Biochemist: The target is a YbjN domain-containing protein from Chloroflexota, possibly just one domain of it.

Target sequence: MIQTYFNQLEAAFAQFTAVSFVLESAIHLEPRPGNQGYVYGTVVFTDQSRFFFREYLDVAAGKIEKLMYTYHYQDAANQLLFRYDNAQHKPALLFLEHKHIGDTDIIQADAPVLSEVLLEIAQMREWV

Starting nanobody, numbered sequentially along the chain: QVQLQESGGGLVQAGGSLRLSCVASGRIDSLDNFVWFRQAPGKERKFVAAILRRLPLPAESVKGRFTISRDNAKNTVHLQMNSLKPEDTAVYYCHSHDSRYNEHYWGKGTQVTVSS

Predicted complex (target, then binder):
Amino acid sequence: MIQTYFNQLEAAFAQFTAVSFVLESAIHLEPRPGNQGYVYGTVVFTDQSRFFFREYLDVAAGKIEKLMYTYHYQDAANQLLFRYDNAQHKPALLFLEHKHIGDTDIIQADAPVLSEVLLEIAQMREWV
Amino acid sequence: QVQLQESGGGLVQAGGSLRLSCVASGRIDSLDNFVWFRQAPGKERKFVAAILRRLPLPAESVKGRFTISRDNAKNTVHLQMNSLKPEDTAVYYCHSHDSRYNEHYWGKGTQVTVSS
Repeated sequence: MIQTYFNQLEAAFAQFTAVSFVLESAIHLEPRPGNQGYVYGTVVFTDQSRFFFREYLDVAAGKIEKLMYTYHYQDAANQLLFRYDNAQHKPALLFLEHKHIGDTDIIQADAPVLSEVLLEIAQMREWV
Repeated sequence: QVQLQESGGGLVQAGGSLRLSCVASGRIDSLDNFVWFRQAPGKERKFVAAILRRLPLPAESVKGRFTISRDNAKNTVHLQMNSLKPEDTAVYYCHSHDSRYNEHYWGKGTQVTVSS
């Protein structure tokens, strides 16, 4: 159910972003026709780094699938630190799901869960 | 000042269980996260599980076997470790970060040894 997923995602986001190393956060959840959904959100951290994510969702046979997603983390100077996405590239990658590391490196990476990406950020910044 | 004190380590056979505790004392009102790390001899310290307020975040390698929880009334964080394997042998450390002062607090560690 898309609404159950929305509720779980919103609760995890709220718990994660209520910590002292987060300055601002926002999350927006939009049901879409055909048992689809769109969610996007932002976090600004105390060191002025920023996180943005989005997920386009489909529900088929009671299962959530992420049709398209982006989980993007950048420093205070707007330089990319990492991004997970499944966007198409030119030339095409050997793998659809991938992770950018800085400006130049791309590796295969399965679609993450939002809480895992947020934990990765917190560990990278030594907030945990 | 914050002190973290771990307990509950010991020797256990593979497949067994242990429950670690970390008691926090001192100026703890501003601590909103706790982390368990472990370090095997000659290895880097590795993340095991965190609890951010009430949100548990275990490492993938221990998901389903280890459970982190928090008892705010006793200022204690627990790590329930089930289905232990020899590769879980390490010194386990409790950690907390205070973002207000950018301070890191570490316990002295508790040894967990899992025999085959």

Structural biologist: Every structure and binding effect here is computed, not measured.

Biochemist: With the starting nanobody as the reference, what happens on changing leucine 52 to asparagine and arginine 54 to leucine in CDR2?

Structural biologist: The mutant comes out far behind in the prediction. Leu52 lies against the target's Phe16, while Arg54 only grazes its Gln15. The mutant cannot be placed reliably, so its contacts are unknown. A polar amide probably suits the aromatic ring less well than leucine, though either mutation could be responsible.

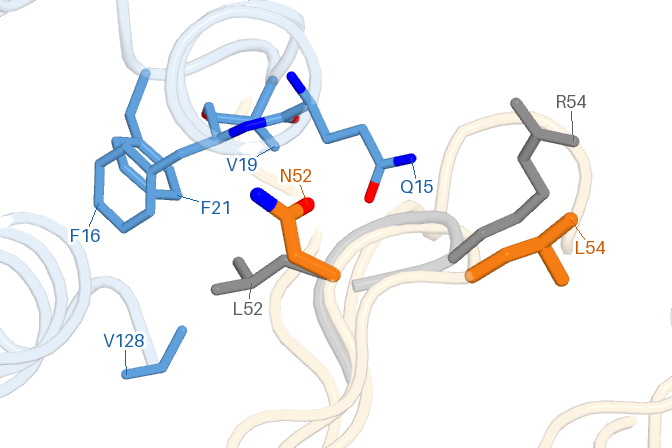
Leucine 52 to asparagine and arginine 54 to leucine, overlaid on the reference pose near Gln15 and Phe16, with old side chains gray, new ones orange and target residues blue. Here and below, any dashes link polar atoms that lie close in one sampled model; the discussion ignores those that don't recur across predictions.

Biochemist: And leucine 57 to phenylalanine, in the same loop?

Structural biologist: Predicted affinity is essentially unchanged. Leu57 rests against the target's helical Leu119, and the ring keeps that contact while also reaching its Ser115. There seems to be room for a larger hydrophobic group, but no reward. The reference keeps leucine.

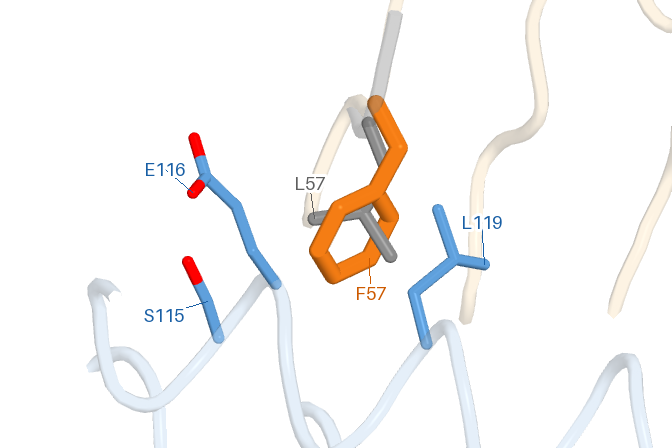
Leucine 57 to phenylalanine, beside the target's Ser115, Glu116 and Leu119.

Biochemist: What about aspartate 32 to glutamate and asparagine 33 to proline in CDR1, with arginine 53 to proline in CDR2?

Structural biologist: That ranks worse, with no dependable binding arrangement. In the reference, Asp32 touches the target's Val19 and hydrogen-bonds to its Ser20, including the backbone. Asn33 skims the target's Phe21, Trp127 and Val128, and Arg53 meets its Ala18. Glutamate's extra carbon might misplace those hydrogen bonds, but the three effects cannot be separated.

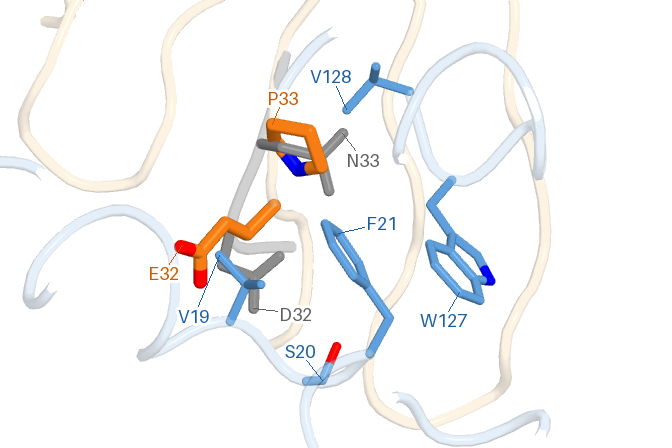
Aspartate 32 to glutamate and asparagine 33 to proline, overlaid on the reference pose near the target's Val19, Ser20 and Trp127.

Biochemist: How does histidine 104 to lysine fare in CDR3?

Structural biologist: It is predicted to weaken binding. His104 sits against the target's Glu126, so lysine might be expected to form a salt bridge. The mutant's placement is uncertain, however, and the contacts don't explain the loss.

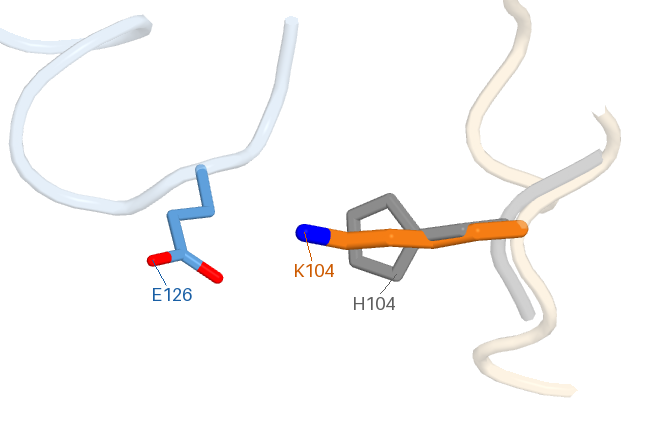
Histidine 104 to lysine, overlaid on the reference pose beside the target's Glu126.

Biochemist: Suppose the only mutation is aspartate 32 to lysine.

Structural biologist: Predicted affinity decreases sharply, and no convincing complex emerges. Aspartate's short carboxylate can accept hydrogen bonds from the target's Ser20. Lysine is longer and its amine is a donor, so it presumably cannot do the same job.

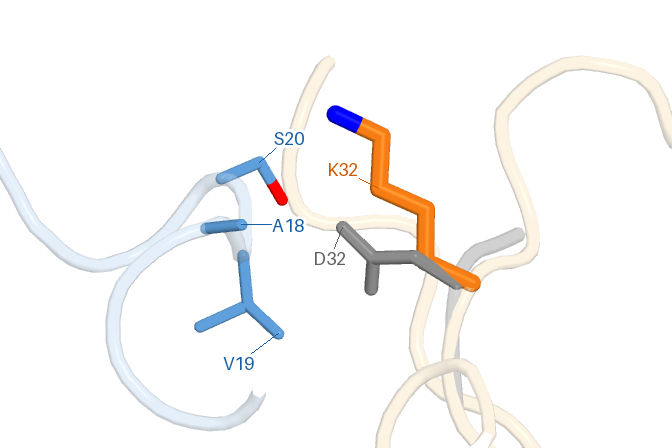
Aspartate 32 to lysine, overlaid on the reference pose by the target's Ala18, Val19 and Ser20.

Biochemist: In CDR2, what do arginine 53 to glutamate and leucine 55 to threonine do?

Structural biologist: The pair ranks far worse. Arg53 and Leu55 normally lean on the target's Ala18 and Gln15 respectively, but the mutant has no trustworthy position. The cause could be the charge reversal, threonine's smaller nonpolar surface, or both.

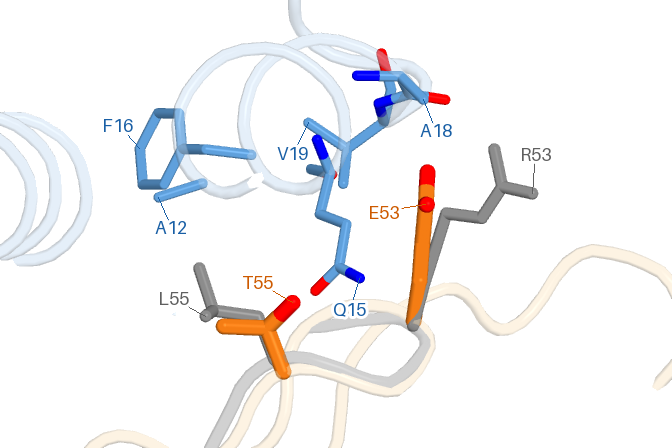
Arginine 53 to glutamate and leucine 55 to threonine, overlaid on the reference pose near the target's Gln15, Phe16 and Ala18.

Biochemist: And arginine 53 to valine, leucine 55 to proline and leucine 57 to isoleucine?

Structural biologist: These are predicted to weaken binding greatly. The original residues touch the target's Ala18, Gln15 and Leu119, in that order, and where the replacements sit is unresolved. All are nonpolar, but proline and side chains branched near the backbone restrict a loop, so its shape may suffer.

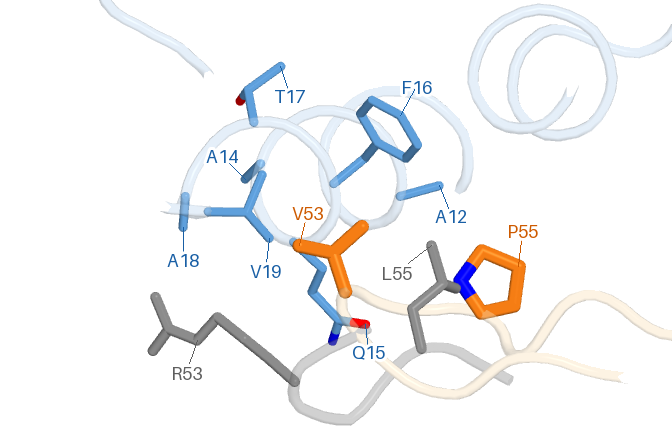
Arginine 53 to valine and leucine 55 to proline, overlaid on the reference pose along the target's Ala14 to Val19.

Biochemist: Take one mutation in each CDR: aspartate 32 to glutamine, leucine 52 to tryptophan and histidine 97 to phenylalanine.

Structural biologist: This mutant comes out behind in the prediction and lacks a well-defined fit. Asp32 loses the carboxylate that engages the target's Ser20, and tryptophan may crowd its Phe16. His97 lies against the target's Trp127 and hydrogen-bonds to its backbone, a bond phenylalanine's ring cannot make. Any of these could contribute.

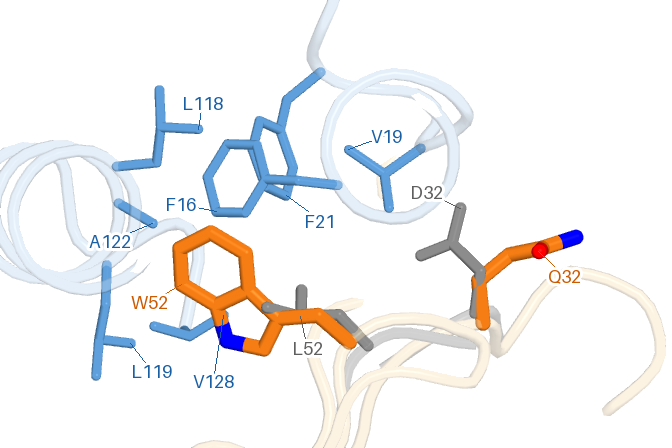
Leucine 52 to tryptophan and aspartate 32 to glutamine, overlaid on the reference pose near the target's Phe16, Val19 and Phe21.

Biochemist: What of arginine 54 to phenylalanine, leucine 55 to isoleucine and leucine 57 to proline?

Structural biologist: Predicted affinity decreases steeply. In the reference, Leu55 and, faintly, Arg54 touch the target's Gln15, while Leu57 covers its Leu119. The mutant's contacts can't be trusted. Proline may bend CDR2 away from those helical residues, though that is only one possibility.

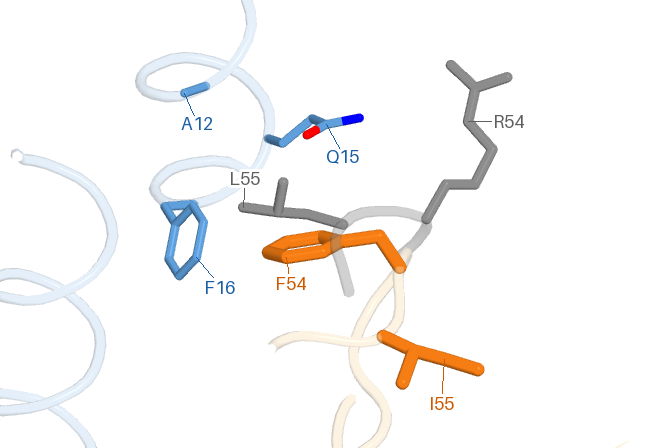
Arginine 54 to phenylalanine and leucine 55 to isoleucine, near the target's Ala12, Gln15 and Phe16.

Biochemist: What does arginine 53 to proline do by itself?

Structural biologist: It ranks better and becomes the reference. Where arginine pressed against the target's Ala18, proline only brushes Ala18 and Val19. Elsewhere, the binder's Leu52 gains the target's Val19 and Leu57 gains its Phe16, while framework Phe47 loses its Leu119. The benefit plausibly comes from how the loop seats its leucines. The earlier triple mutant included this proline, which points to its CDR1 mutations as the trouble.

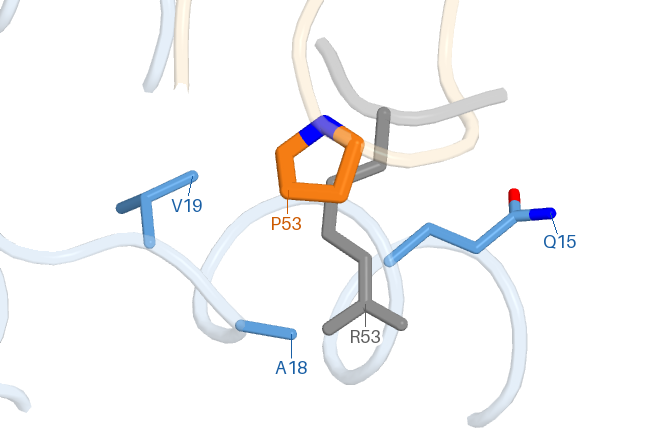
Arginine 53 to proline, beside the target's Gln15, Ala18 and Val19.

Biochemist: With Pro53 in place, how about serine 99 to threonine in CDR3?

Structural biologist: The prediction puts it far behind, without a credible docking position. Ser99 hydrogen-bonds to the target's Ser20. Threonine keeps the hydroxyl but adds a methyl group, which suggests that space is tight here.

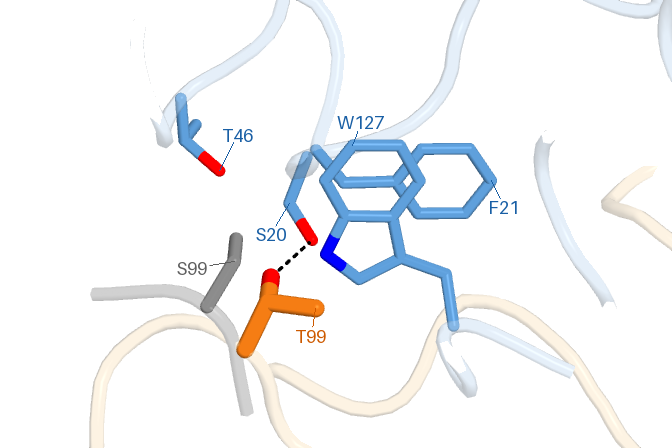
Serine 99 to threonine, near the target's Ser20, Phe21 and Trp127.

Biochemist: And serine 30 to glycine, asparagine 33 to valine and leucine 57 to phenylalanine?

Structural biologist: Together they rank far worse, and the binding geometry is unclear. In CDR1, Ser30 just reaches the target's Ser20, and Asn33 skims its Phe21, Trp127 and Val128. Phenylalanine 57 was neutral earlier, so suspicion falls on CDR1's shape. But Leu57 now lies against the target's Phe16, where a ring might fit differently.

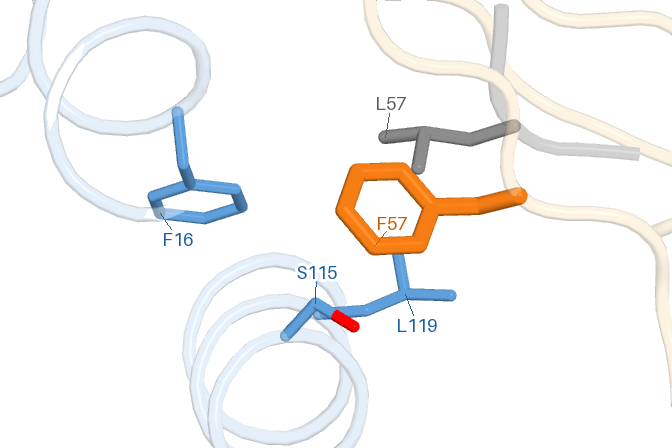
Leucine 57 to phenylalanine, near the target's Phe16, Ser115 and Leu119.

Biochemist: What if serine 30 to glycine comes with aspartate 32 to glutamate and histidine 97 to tyrosine?

Structural biologist: Predicted affinity decreases markedly, leaving no reliable complex to inspect. The mutations affect Ser30's light touch on the target's Ser20, Asp32's hydrogen bonds to that serine, and His97's contact with its Trp127. Every mutant replacing Asp32 has fallen behind, making glutamate a suspect, though it isn't isolated.

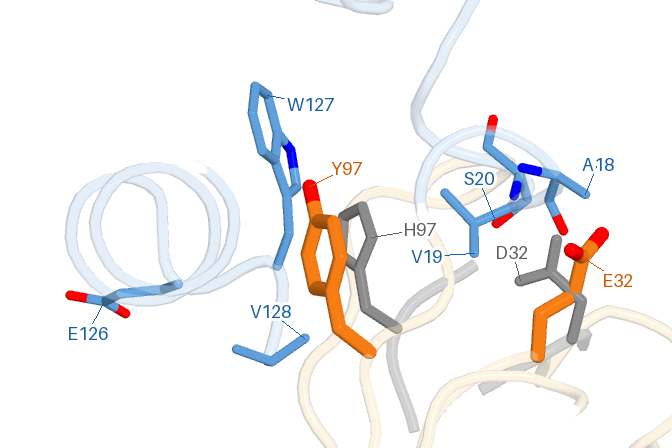
Aspartate 32 to glutamate and histidine 97 to tyrosine, near the target's Val19, Ser20 and Trp127.

Biochemist: How does leucine 57 to alanine compare?

Structural biologist: It is predicted to weaken binding substantially, and its placement is doubtful. A lone methyl group probably cannot reach the target's Phe16 as leucine does. Taken with the tolerated phenylalanine, this suggests the position needs hydrophobic bulk.

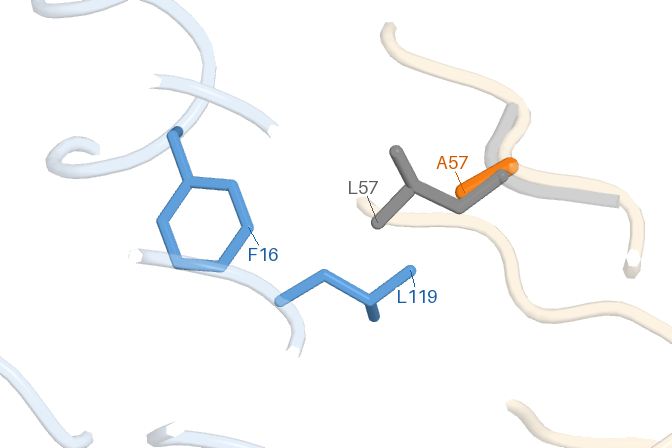
Leucine 57 to alanine, overlaid on the reference pose by the target's Phe16 and Leu119.

Biochemist: What about arginine 54 to glutamine, histidine 97 to tyrosine and asparagine 102 to aspartate?

Structural biologist: This mutant comes out far ahead in the prediction, and all three mutations join the reference. Gln54 hydrogen-bonds through its backbone to the target's Gln15, which arginine only grazed. Tyr97 keeps the contact with the target's Trp127, offering a broader ring than histidine. Position 102, in CDR3, has no lasting contact either way.

The binder's Phe47 also regains the target's Leu119, and Leu52 reaches its Phe21 and Val128, while Leu55 leaves its Phe16 and His104 its Glu126. Closer hydrophobic packing may explain the gain, but no single mutation can take the credit.

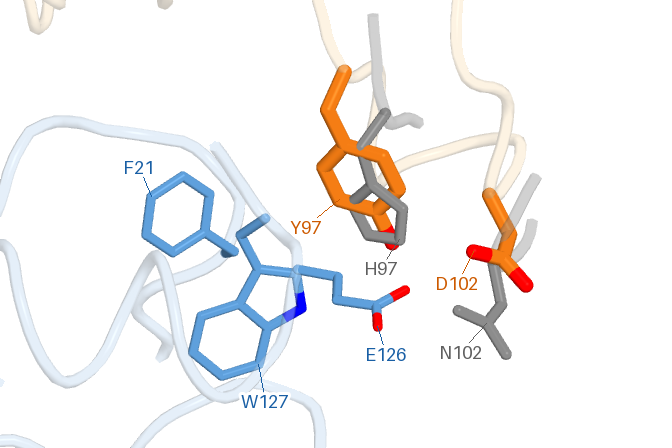
Histidine 97 to tyrosine and asparagine 102 to aspartate, with the target's Phe21, Glu126 and Trp127.

Biochemist: From there, what follows from proline 53 to asparagine and serine 99 to glycine?

Structural biologist: Predicted affinity increases, so both are carried forward. Pro53 rested against the target's Gln15, Ala18 and Val19, whereas Asn53 hydrogen-bonds to the backbone of Gln15 and Ala18. Gly99 gives up serine's hydroxyl and its contact with the target's Phe21, but bonds to the target's Ser20 through its own backbone.

The binder's Tyr97 now meets Phe21, and Leu55 regains the target's Phe16. Leu52 loses the target's Phe21 and Val128, and Leu57 its Ser115. Asparagine's amide seems well matched to exposed backbone, and glycine suits a tight spot, though their contributions aren't separable.

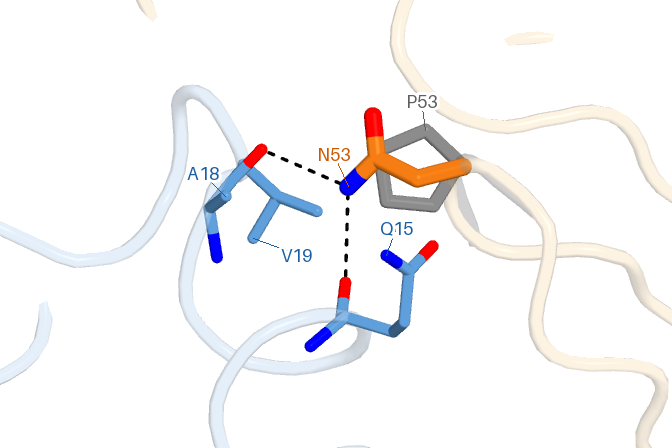
Proline 53 to asparagine, beside the target's Gln15, Ala18 and Val19.

Biochemist: And asparagine 53 to aspartate, leucine 57 to isoleucine and arginine 100 to histidine?

Structural biologist: That ranks far worse. Asp53 loses the backbone hydrogen bonds and only skims the target's Gln15, perhaps because a carboxylate cannot donate to carbonyls. Ile57 keeps the target's Leu119 but loses its Phe16. In CDR3, His100 sits more firmly against the target's Ser20 than arginine did, yet Asp32 loses a hydrogen bond to that serine. Leu52 also leaves the target's Val19, and Gln54 no longer bonds to its Gln15.

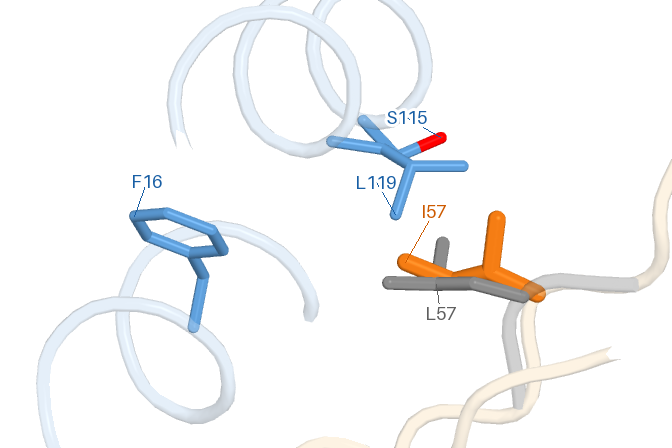
Leucine 57 to isoleucine, near the target's Phe16, Ser115 and Leu119.

Biochemist: What happens with asparagine 53 to arginine, glutamine 54 to arginine and tyrosine 97 to histidine?

Structural biologist: Restoring these starting residues is predicted to weaken binding. Arg53 touches the target's Gln15 and Ala18 without asparagine's hydrogen bonds. Arg54 keeps the backbone bond to Gln15, so that bond doesn't require glutamine. His97 holds the target's Trp127 but not its Phe21. Asp32 also loses a bond to the target's Ser20, and Leu57 leaves its Phe16. The loss seems spread across the interface.

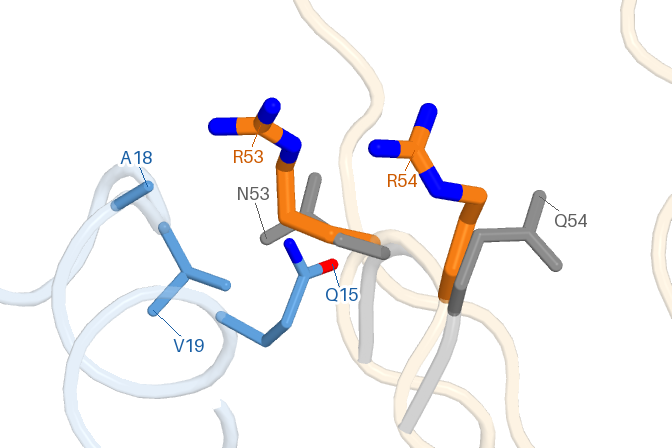
Asparagine 53 to arginine and glutamine 54 to arginine, near the target's Gln15, Ala18 and Val19.

Biochemist: Which design ranks best overall?

Structural biologist: The one carrying Asn53, Gln54, Tyr97, Gly99 and Asp102. It comes out far ahead of the starting nanobody in the prediction, with a confidently modelled interface.

Its sequence is: QVQLQESGGGLVQAGGSLRLSCVASGRIDSLDNFVWFRQAPGKERKFVAAILNQLPLPAESVKGRFTISRDNAKNTVHLQMNSLKPEDTAVYYCHSYDGRYDEHYWGKGTQVTVSS

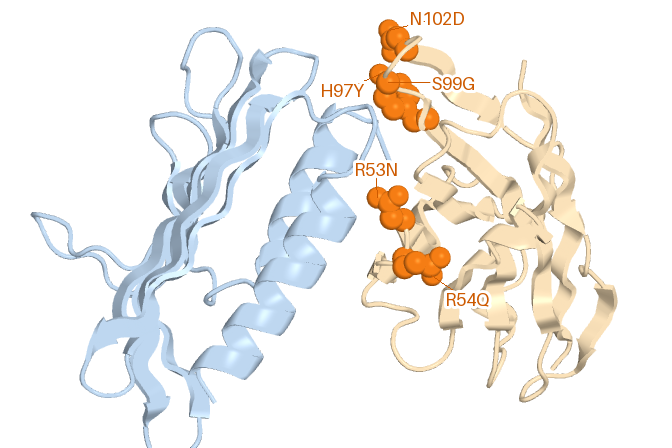
The whole final complex, with the target pale blue, the binder pale orange and side chains that differ from the start as orange spheres.

Biochemist: So what does this target want from a binder?

Structural biologist: The predictions favor hydrophobic coverage alongside short, well-placed polar groups. The binder's leucines 52, 55 and 57 gather around the target's Phe16, also reaching its Val19, Ala12 and Leu119. Phe47 and Val35 cover the target's Val128, with Phe47 also on Leu119, and the aromatic Tyr97 spans its Phe21 and Trp127.

For hydrogen bonds, they favor aspartate at binder position 32 and a tiny residue at 99, both facing the target's Ser20. Asparagine at 53 engages the backbone of the target's Gln15 and Ala18, and the backbone at 54 bonds to Gln15.

The clearest things to avoid in the binder are lysine at 32 or 104, threonine at 99 and alanine at 57, each unfavorable alone. Acidic residues at 53, other replacements of Asp32 and swaps of Leu52 or Leu55 also look unfavorable, though that evidence comes only from combined mutations.